# Minibinder design against polyketide cyclase/dehydrase

The target is a polyketide cyclase/dehydrase, or one domain of it: MREVTVSRVLDASPVVVARWLDPPTIVEAEGSFTVETIDEQGNATVVVASGPGMQLPLRFEERDESIYYTQEGEQGPFSHMETWIDLEDVPSGTRVTIRSSVSLAAPIPFGDRLAAWKRKGELKRALDALVEEFGDVE

The starting binder is: DKIKKLIVELAKLVKKELDKDEISNEIFNKIIALLKNILKLAAKLPPEKREKVNDEADKILEKIEEKLEKELDD

This is the structural model for those sequences.
Amino acid sequence: MREVTVSRVLDASPVVVARWLDPPTIVEAEGSFTVETIDEQGNATVVVASGPGMQLPLRFEERDESIYYTQEGEQGPFSHMETWIDLEDVPSGTRVTIRSSVSLAAPIPFGDRLAAWKRKGELKRALDALVEEFGDVE
Amino acid sequence: DKIKKLIVELAKLVKKELDKDEISNEIFNKIIALLKNILKLAAKLPPEKREKVNDEADKILEKIEEKLEKELDD
Repeated sequence: MREVTVSRVLDASPVVVARWLDPPTIVEAEGSFTVETIDEQGNATVVVASGPGMQLPLRFEERDESIYYTQEGEQGPFSHMETWIDLEDVPSGTRVTIRSSVSLAAPIPFGDRLAAWKRKGELKRALDALVEEFGDVE
Repeated sequence: DKIKKLIVELAKLVKKELDKDEISNEIFNKIIALLKNILKLAAKLPPEKREKVNDEADKILEKIEEKLEKELDD
């Protein structure tokens, strides 16, 4: 299992950023899957993400000061994936930090570094979408 | 032979994508398929040769670890 972290400061308030970061938007911004269905289950939202020949349920939970999501099942490239998105109010806007912990589904020795590489790319794409929407402060 | 060609292809794909900030889904899947094929063919080799093939593949994958460590400071 490997953990990756990406971070960017956005030129927008945390409330504005948080409204934009709803579960379907997060899945689409990562660029690996498209949203097929959304099922709200009280304190959680399950997004069924769709890829070539596969579907992967992702469970999103809103937690104090963060967004948490994890995959429910072992479809796709990861046998395990958890992600935390933290929004911090800073003088210049919002610092968005995305942390993710992943394991590779394929039985390849030392393969978790491949999973980490792929996941970091997905998270960078999500941050790029945020920068395109709000602008960054660098 | 065939395993050497697959290892060279793996090294080329990894190097190409390491020059970018992220790996594409298409290239990621190709790398996984190459590694699976290399490991399947290596399983038919004597243990000493199989270990050498695994070490060569692992060395290529270590370049990914180095790239990830550099980017943790961003």

All structures and outcomes described here are computed predictions, and none comes from an experiment.

## E17W

What happens when Glu17, in the binder's first helix, becomes tryptophan? The design ranks lower, and the starting sequence remains the baseline. Glu17 lies against the target's Trp117, whereas the variant cannot be placed reliably on the target. A bulky ring system may not fit there.

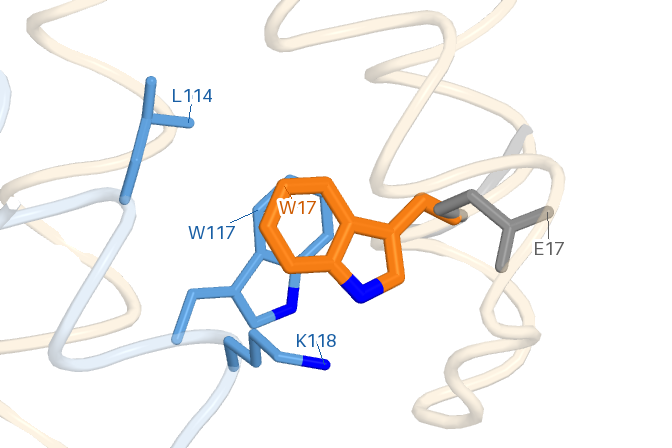
E17W is overlaid on the earlier pose near target Leu114, Trp117 and Lys118, with the old side chain gray, the new one orange and target residues blue. Throughout, dashed lines are the polar contacts of just the one model drawn; a bond that most other predictions lack is treated as absent in the text.

## D58E/E62Y

How does the binder's third helix take a longer acid at 58 and a tyrosine at 62? The ranking hardly moves, so the baseline stays. Like Asp58, Glu58 meets target Phe110 and forms a salt bridge with target Arg113, while either residue at 62 only grazes that arginine.

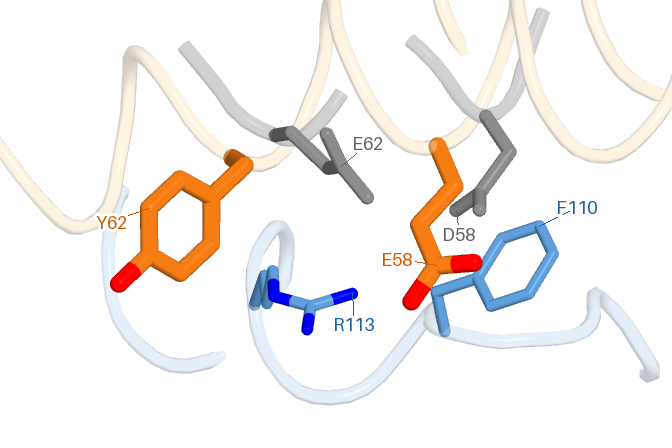
D58E/E62Y is shown with target Phe110 and Arg113.

## E17F/F28I

What follows from phenylalanine at binder position 17, together with isoleucine at 28 in the second helix? This pair ranks lower and is dropped. In the baseline, Glu17 touches target Trp117, and Phe28 nestles among target Pro77, Leu114 and Lys118. The variant's pose is uncertain. Crowding at 17 or poorer filling at 28 could be responsible.

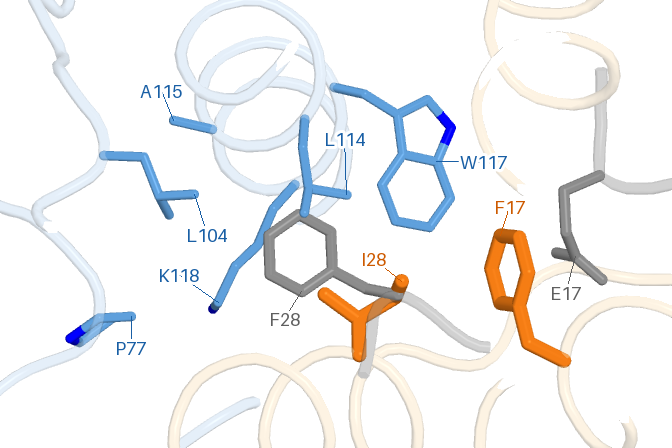
E17F/F28I appears with target Pro77, Leu104, Leu114, Ala115, Trp117 and Lys118.

## E17Q

Does swapping the binder's Glu17 for glutamine matter? The design ranks about level, and Glu17 stays. Glutamine has nearly the same shape and rests on target Trp117 too, suggesting that size counts for more than charge here.

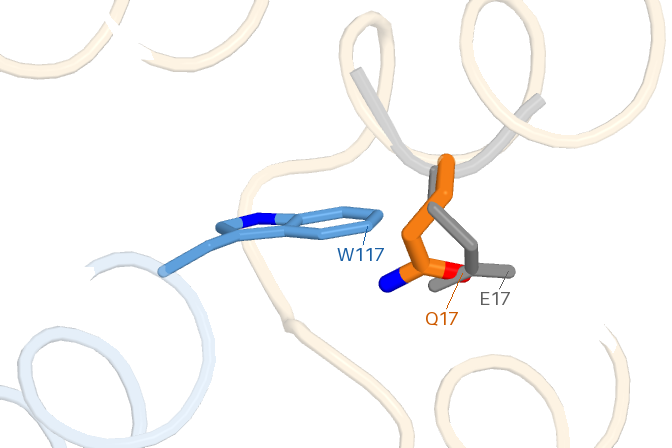
E17Q is drawn beside target Trp117.

## E22F/K36M

How does the binder fare with phenylalanine at loop position 22 and methionine at 36 in the second helix? It ranks far higher and becomes the baseline.

Glu22 gives up a salt bridge with target Arg125, and Phe22 instead lies against target Gly31, Glu122 and Arg125. A flat ring can cover both backbone and the carbon stems of charged side chains. Met36 keeps the lysine's contact with target Ile108 and adds Pro107, a nonpolar loop surface that plausibly prefers an uncharged partner.

Hydrogen bonds also appear between the backbone of binder Ile23 and target Lys118, and between binder Asn25 and the backbone of target Ser32. Binder Leu61 reaches target Arg113, while binder Ile31 and Asp58 lose touch with target Leu114 and Phe110, respectively. Since the replacements arrive together, neither can take the credit alone.

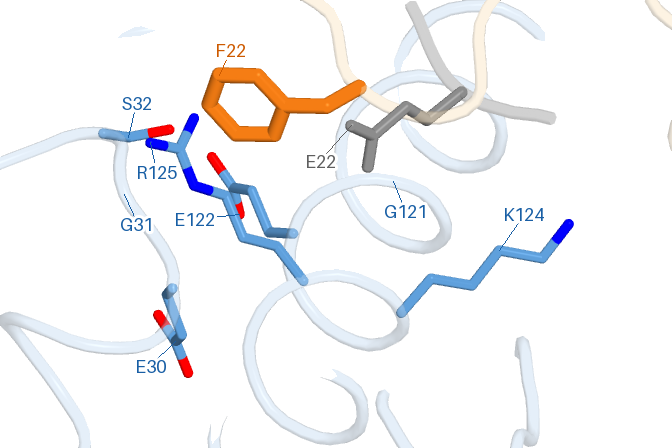
E22F is shown among target Glu30, Gly31, Ser32, Gly121, Glu122, Lys124 and Arg125.

## L72E

What does glutamate do in place of Leu72, near the end of the binder's third helix? The design ranks higher, and this replacement joins the baseline. Both residues merely brush target Lys120, so the contacts do not explain the gain. An acid may suit an exposed spot near a positive charge.

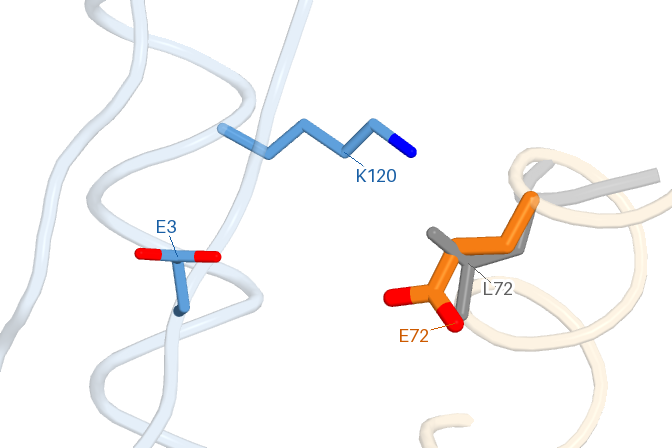
L72E appears with target Glu3 and Lys120.

## I64T

What comes of threonine in place of Ile64 in the binder's third helix? It ranks lower, and isoleucine stays. Thr64 still meets target Trp117, while binder Leu61 shifts from target Arg113 to Leu114. A smaller, more polar side chain probably covers the tryptophan less well.

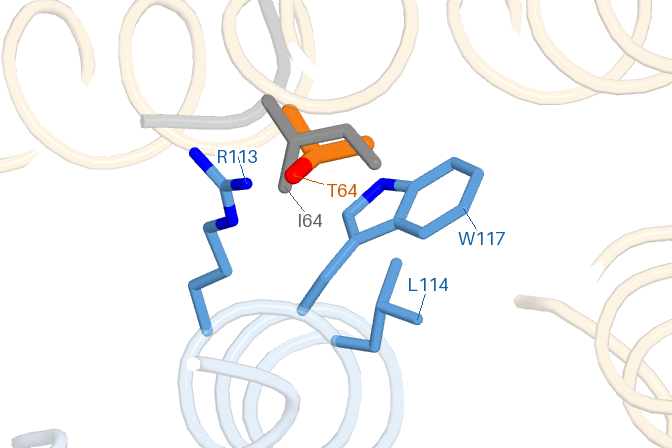
I64T is drawn with target Arg113, Leu114 and Trp117.

## V14K

How does a lysine at position 14 of the binder's first helix compare with valine? The variant ranks far lower and is discarded. Val14 only skims target Trp117, Lys14 has no consistent partner on the target, and binder Leu61 loses target Arg113. These changes seem small for such a drop, so the charge may be disturbing the binder's own core.

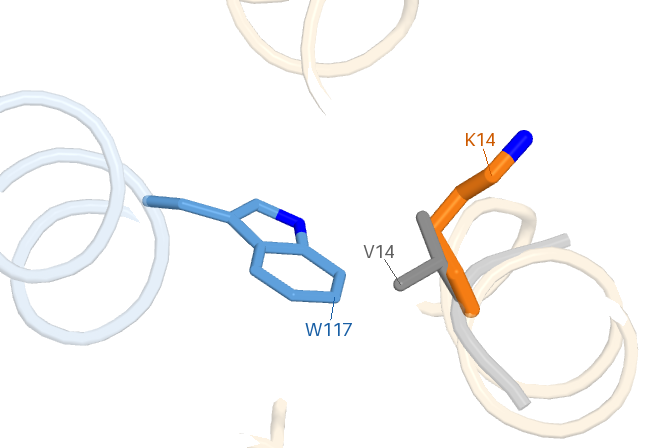
V14K is shown near target Trp117.

## L35A

What if Leu35 in the binder's second helix becomes alanine? The result ranks lower, leaving the baseline unchanged. Leucine presses against target Ile108, which alanine scarcely reaches. Binder Val14 and Leu39 pick up target Trp117 and Pro109, respectively, but binder Asp58 loses its salt bridge with target Arg113. The leucine's bulk seems to support the fit against this loop.

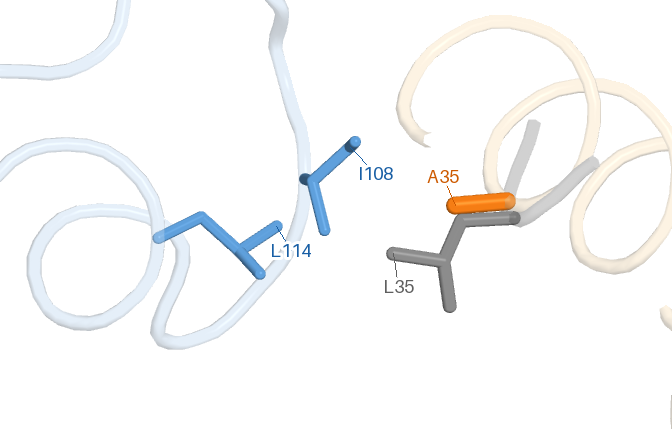
L35A appears beside target Ile108 and Leu114.

## N25D/E71R

Where does the binder land with aspartate at 25 in the second helix and arginine at 71 in the third? Far lower in the ranking, so neither is kept. Asn25's hydrogen bonds to the target's Ser32 backbone and Lys118 give way to salt bridges from Asp25 to target Lys118 and Arg125. Glu71 pairs with target Lys120 and Lys124, but Arg71 makes no lasting contact, as might be expected between like charges. Binder Phe22 also slips from target Gly31 and Glu122 toward Gly121. This step cannot divide the loss between the replacements.

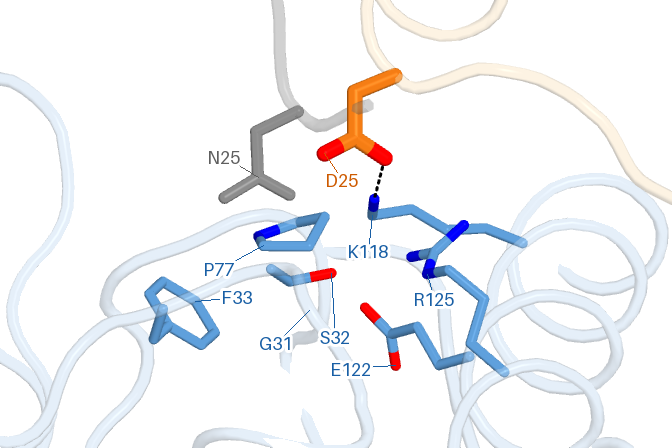
N25D is drawn with target Gly31, Ser32, Phe33, Pro77, Lys118, Glu122 and Arg125.

## F28D/E72T

What is the effect of aspartate at binder position 28 and threonine at 72? The design ranks far lower, and the baseline holds. Phe28 sits among target Pro77, Leu104, Leu114 and Lys118, while Glu72 is marginal to the interface. No dependable placement emerges for the variant. A charge in that largely nonpolar pocket is the likelier cause, though it is not tested alone.

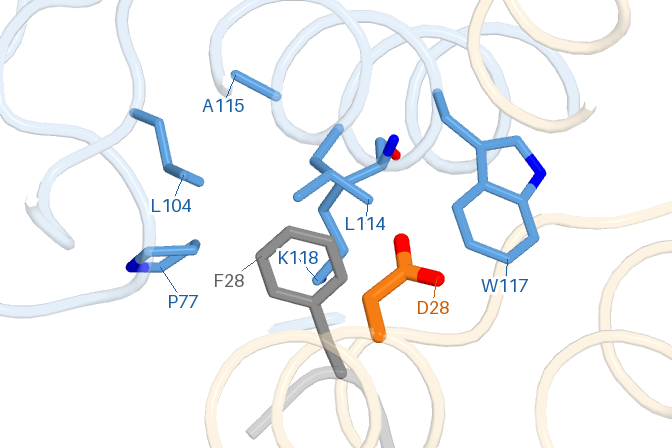
F28D is overlaid on the earlier pose among target Pro77, Leu104, Leu114, Ala115, Trp117 and Lys118.

## F28L/L68R

And with leucine at binder position 28, plus arginine at 68 in the third helix? This combination ranks far lower and is set aside. Its pose is uncertain, so new contacts cannot be read. Leucine may underfill the space Phe28 occupies. Alternatively, since Leu68 lies against target Arg113 and Ala116, arginine there may bring like charges together.

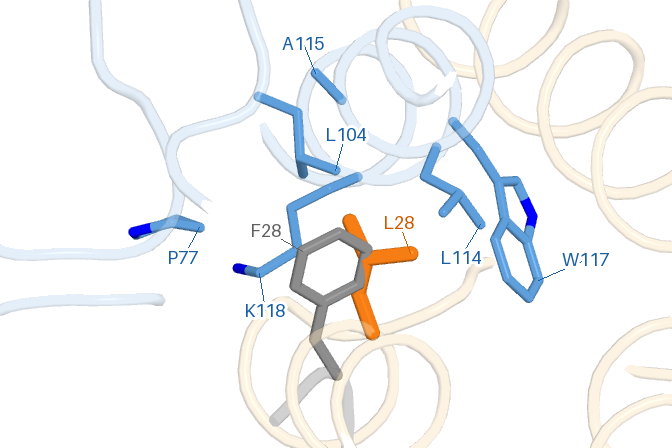
F28L is overlaid on the earlier pose with target Pro77, Leu104, Leu114, Ala115, Trp117 and Lys118.

## I32V/D58E

What changes with valine at 32 in the binder's second helix and glutamate at 58? The ranking is essentially the same, and the baseline stands. Val32 keeps target Ile108 but no longer reaches Leu104, and Glu58 preserves the salt bridge with target Arg113. Binder Leu39 and Leu61 lose target Ile108 and Arg113, respectively, at little apparent cost.

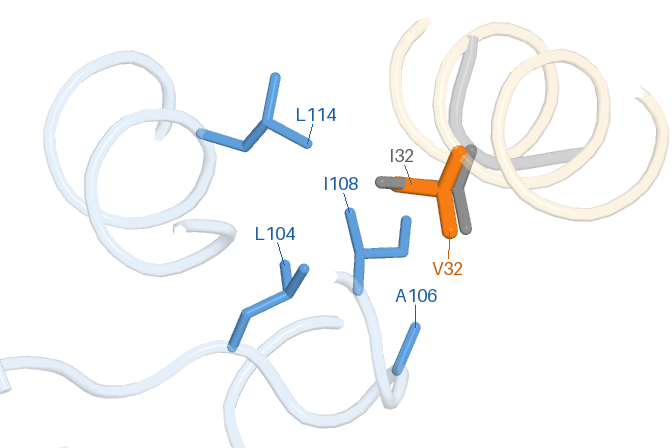
I32V is shown with target Leu104, Ala106, Ile108 and Leu114.

## I23F

How does phenylalanine serve in place of Ile23 in the binder's loop? It ranks far lower, so isoleucine remains. Phe23 still touches target Trp117 and Lys118, and binder Leu61 gains target Leu114, but the hydrogen bond from the loop's backbone to Lys118 disappears. The larger ring may push the loop out of position.

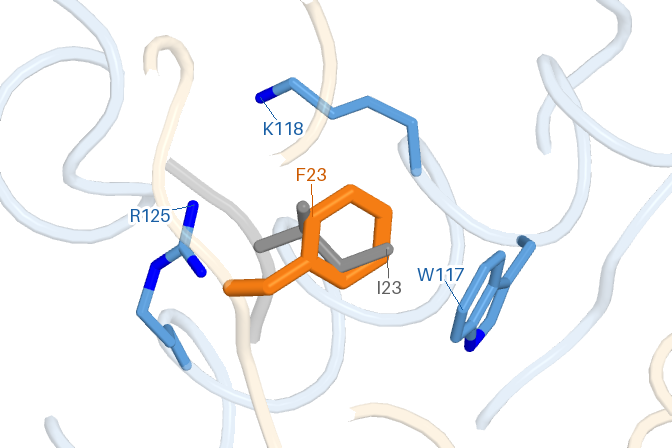
I23F appears with target Trp117, Lys118 and Arg125.

## K16E

Does reversing the charge at Lys16 in the binder's first helix make a difference? The two designs rank about equally, and the baseline is retained. Neither residue consistently engages the target, which probably explains the indifference.

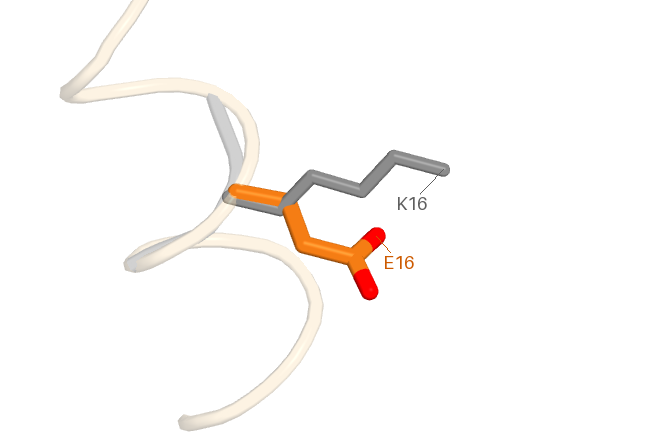
K16E is shown with no target residue close enough to draw.

## N25D

What does aspartate at binder position 25 do on its own? The design ranks far lower, and Asn25 stays, so this replacement suffices for a large loss without E71R. Asp25 forms a salt bridge with target Lys118 but loses the hydrogen bond to the target's Ser32 backbone. Asparagine's amide can donate a hydrogen bond, which a charged aspartate cannot, and that may be what anchors the neighboring loop. In keeping with this, binder Phe22 moves from target Gly31 to Gly121, and binder Asp21 trades its salt bridge with target Lys124 for a backbone hydrogen bond.

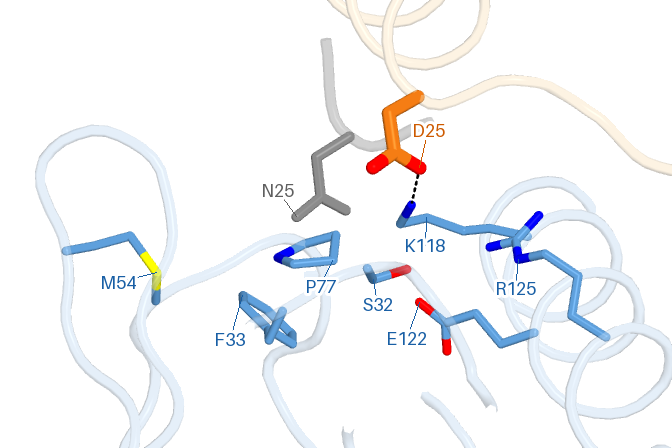
N25D is drawn among target Ser32, Phe33, Met54, Pro77, Lys118, Glu122 and Arg125.

## K2E

What about glutamate for Lys2, at the start of the binder's first helix? The ranking holds roughly steady, and the replacement is not adopted. Both side chains stay clear of the target, so little effect is expected.

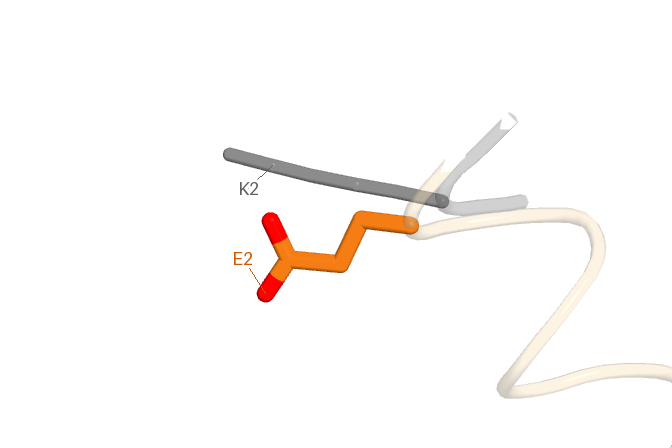
K2E is shown with no target residue within drawing range.

## The final design

The best design carries E22F/K36M/L72E, ranks far higher than the start and has a confidently predicted interface.

Its sequence is: DKIKKLIVELAKLVKKELDKDFISNEIFNKIIALLMNILKLAAKLPPEKREKVNDEADKILEKIEEKLEKEEDD

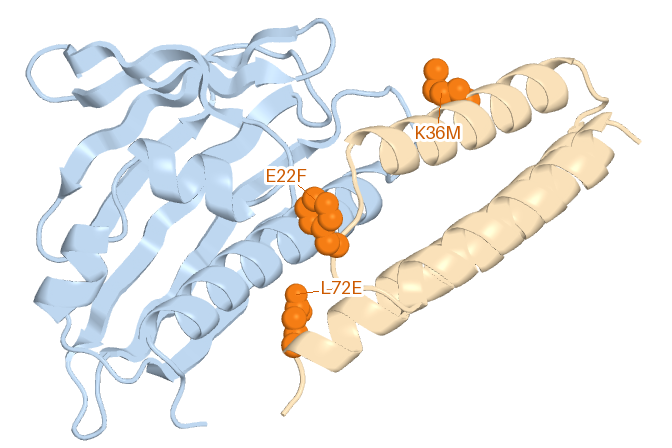
The whole final complex shows the target in pale blue and the binder in pale orange, with side chains that differ from the start as orange spheres.

## What this target wants from a binder

The predictions favor nonpolar cover for the target's Trp117, supplied by binder Leu18, Ile23, Ile31 and Ile64, with glutamate or glutamine at 17. The target's Pro107–Ile108 loop likewise suits nonpolar partners at binder positions 32, 35, 36 and 39. Binder Phe28 fills the pocket beside target Leu114, and every variant lacking it ranks lower, although each carries another replacement. Phe22 and Met36 are favored as a pair.

Among polar contacts, the predictions favor binder Asn25 beside the target's Ser32 backbone and Lys118. Acids at binder positions 21, 58, 65 and 71 pair with target Lys124, Arg113, Arg2 and Lys120, respectively, and glutamate is preferred to leucine at 72.

They disfavor tryptophan at binder position 17, phenylalanine at 23, lysine at 14, aspartate at 25, alanine at 35 and threonine at 64. Arginine at 68 or 71 is suspect but untested alone, while charge reversal at 2 or 16 makes little predicted difference.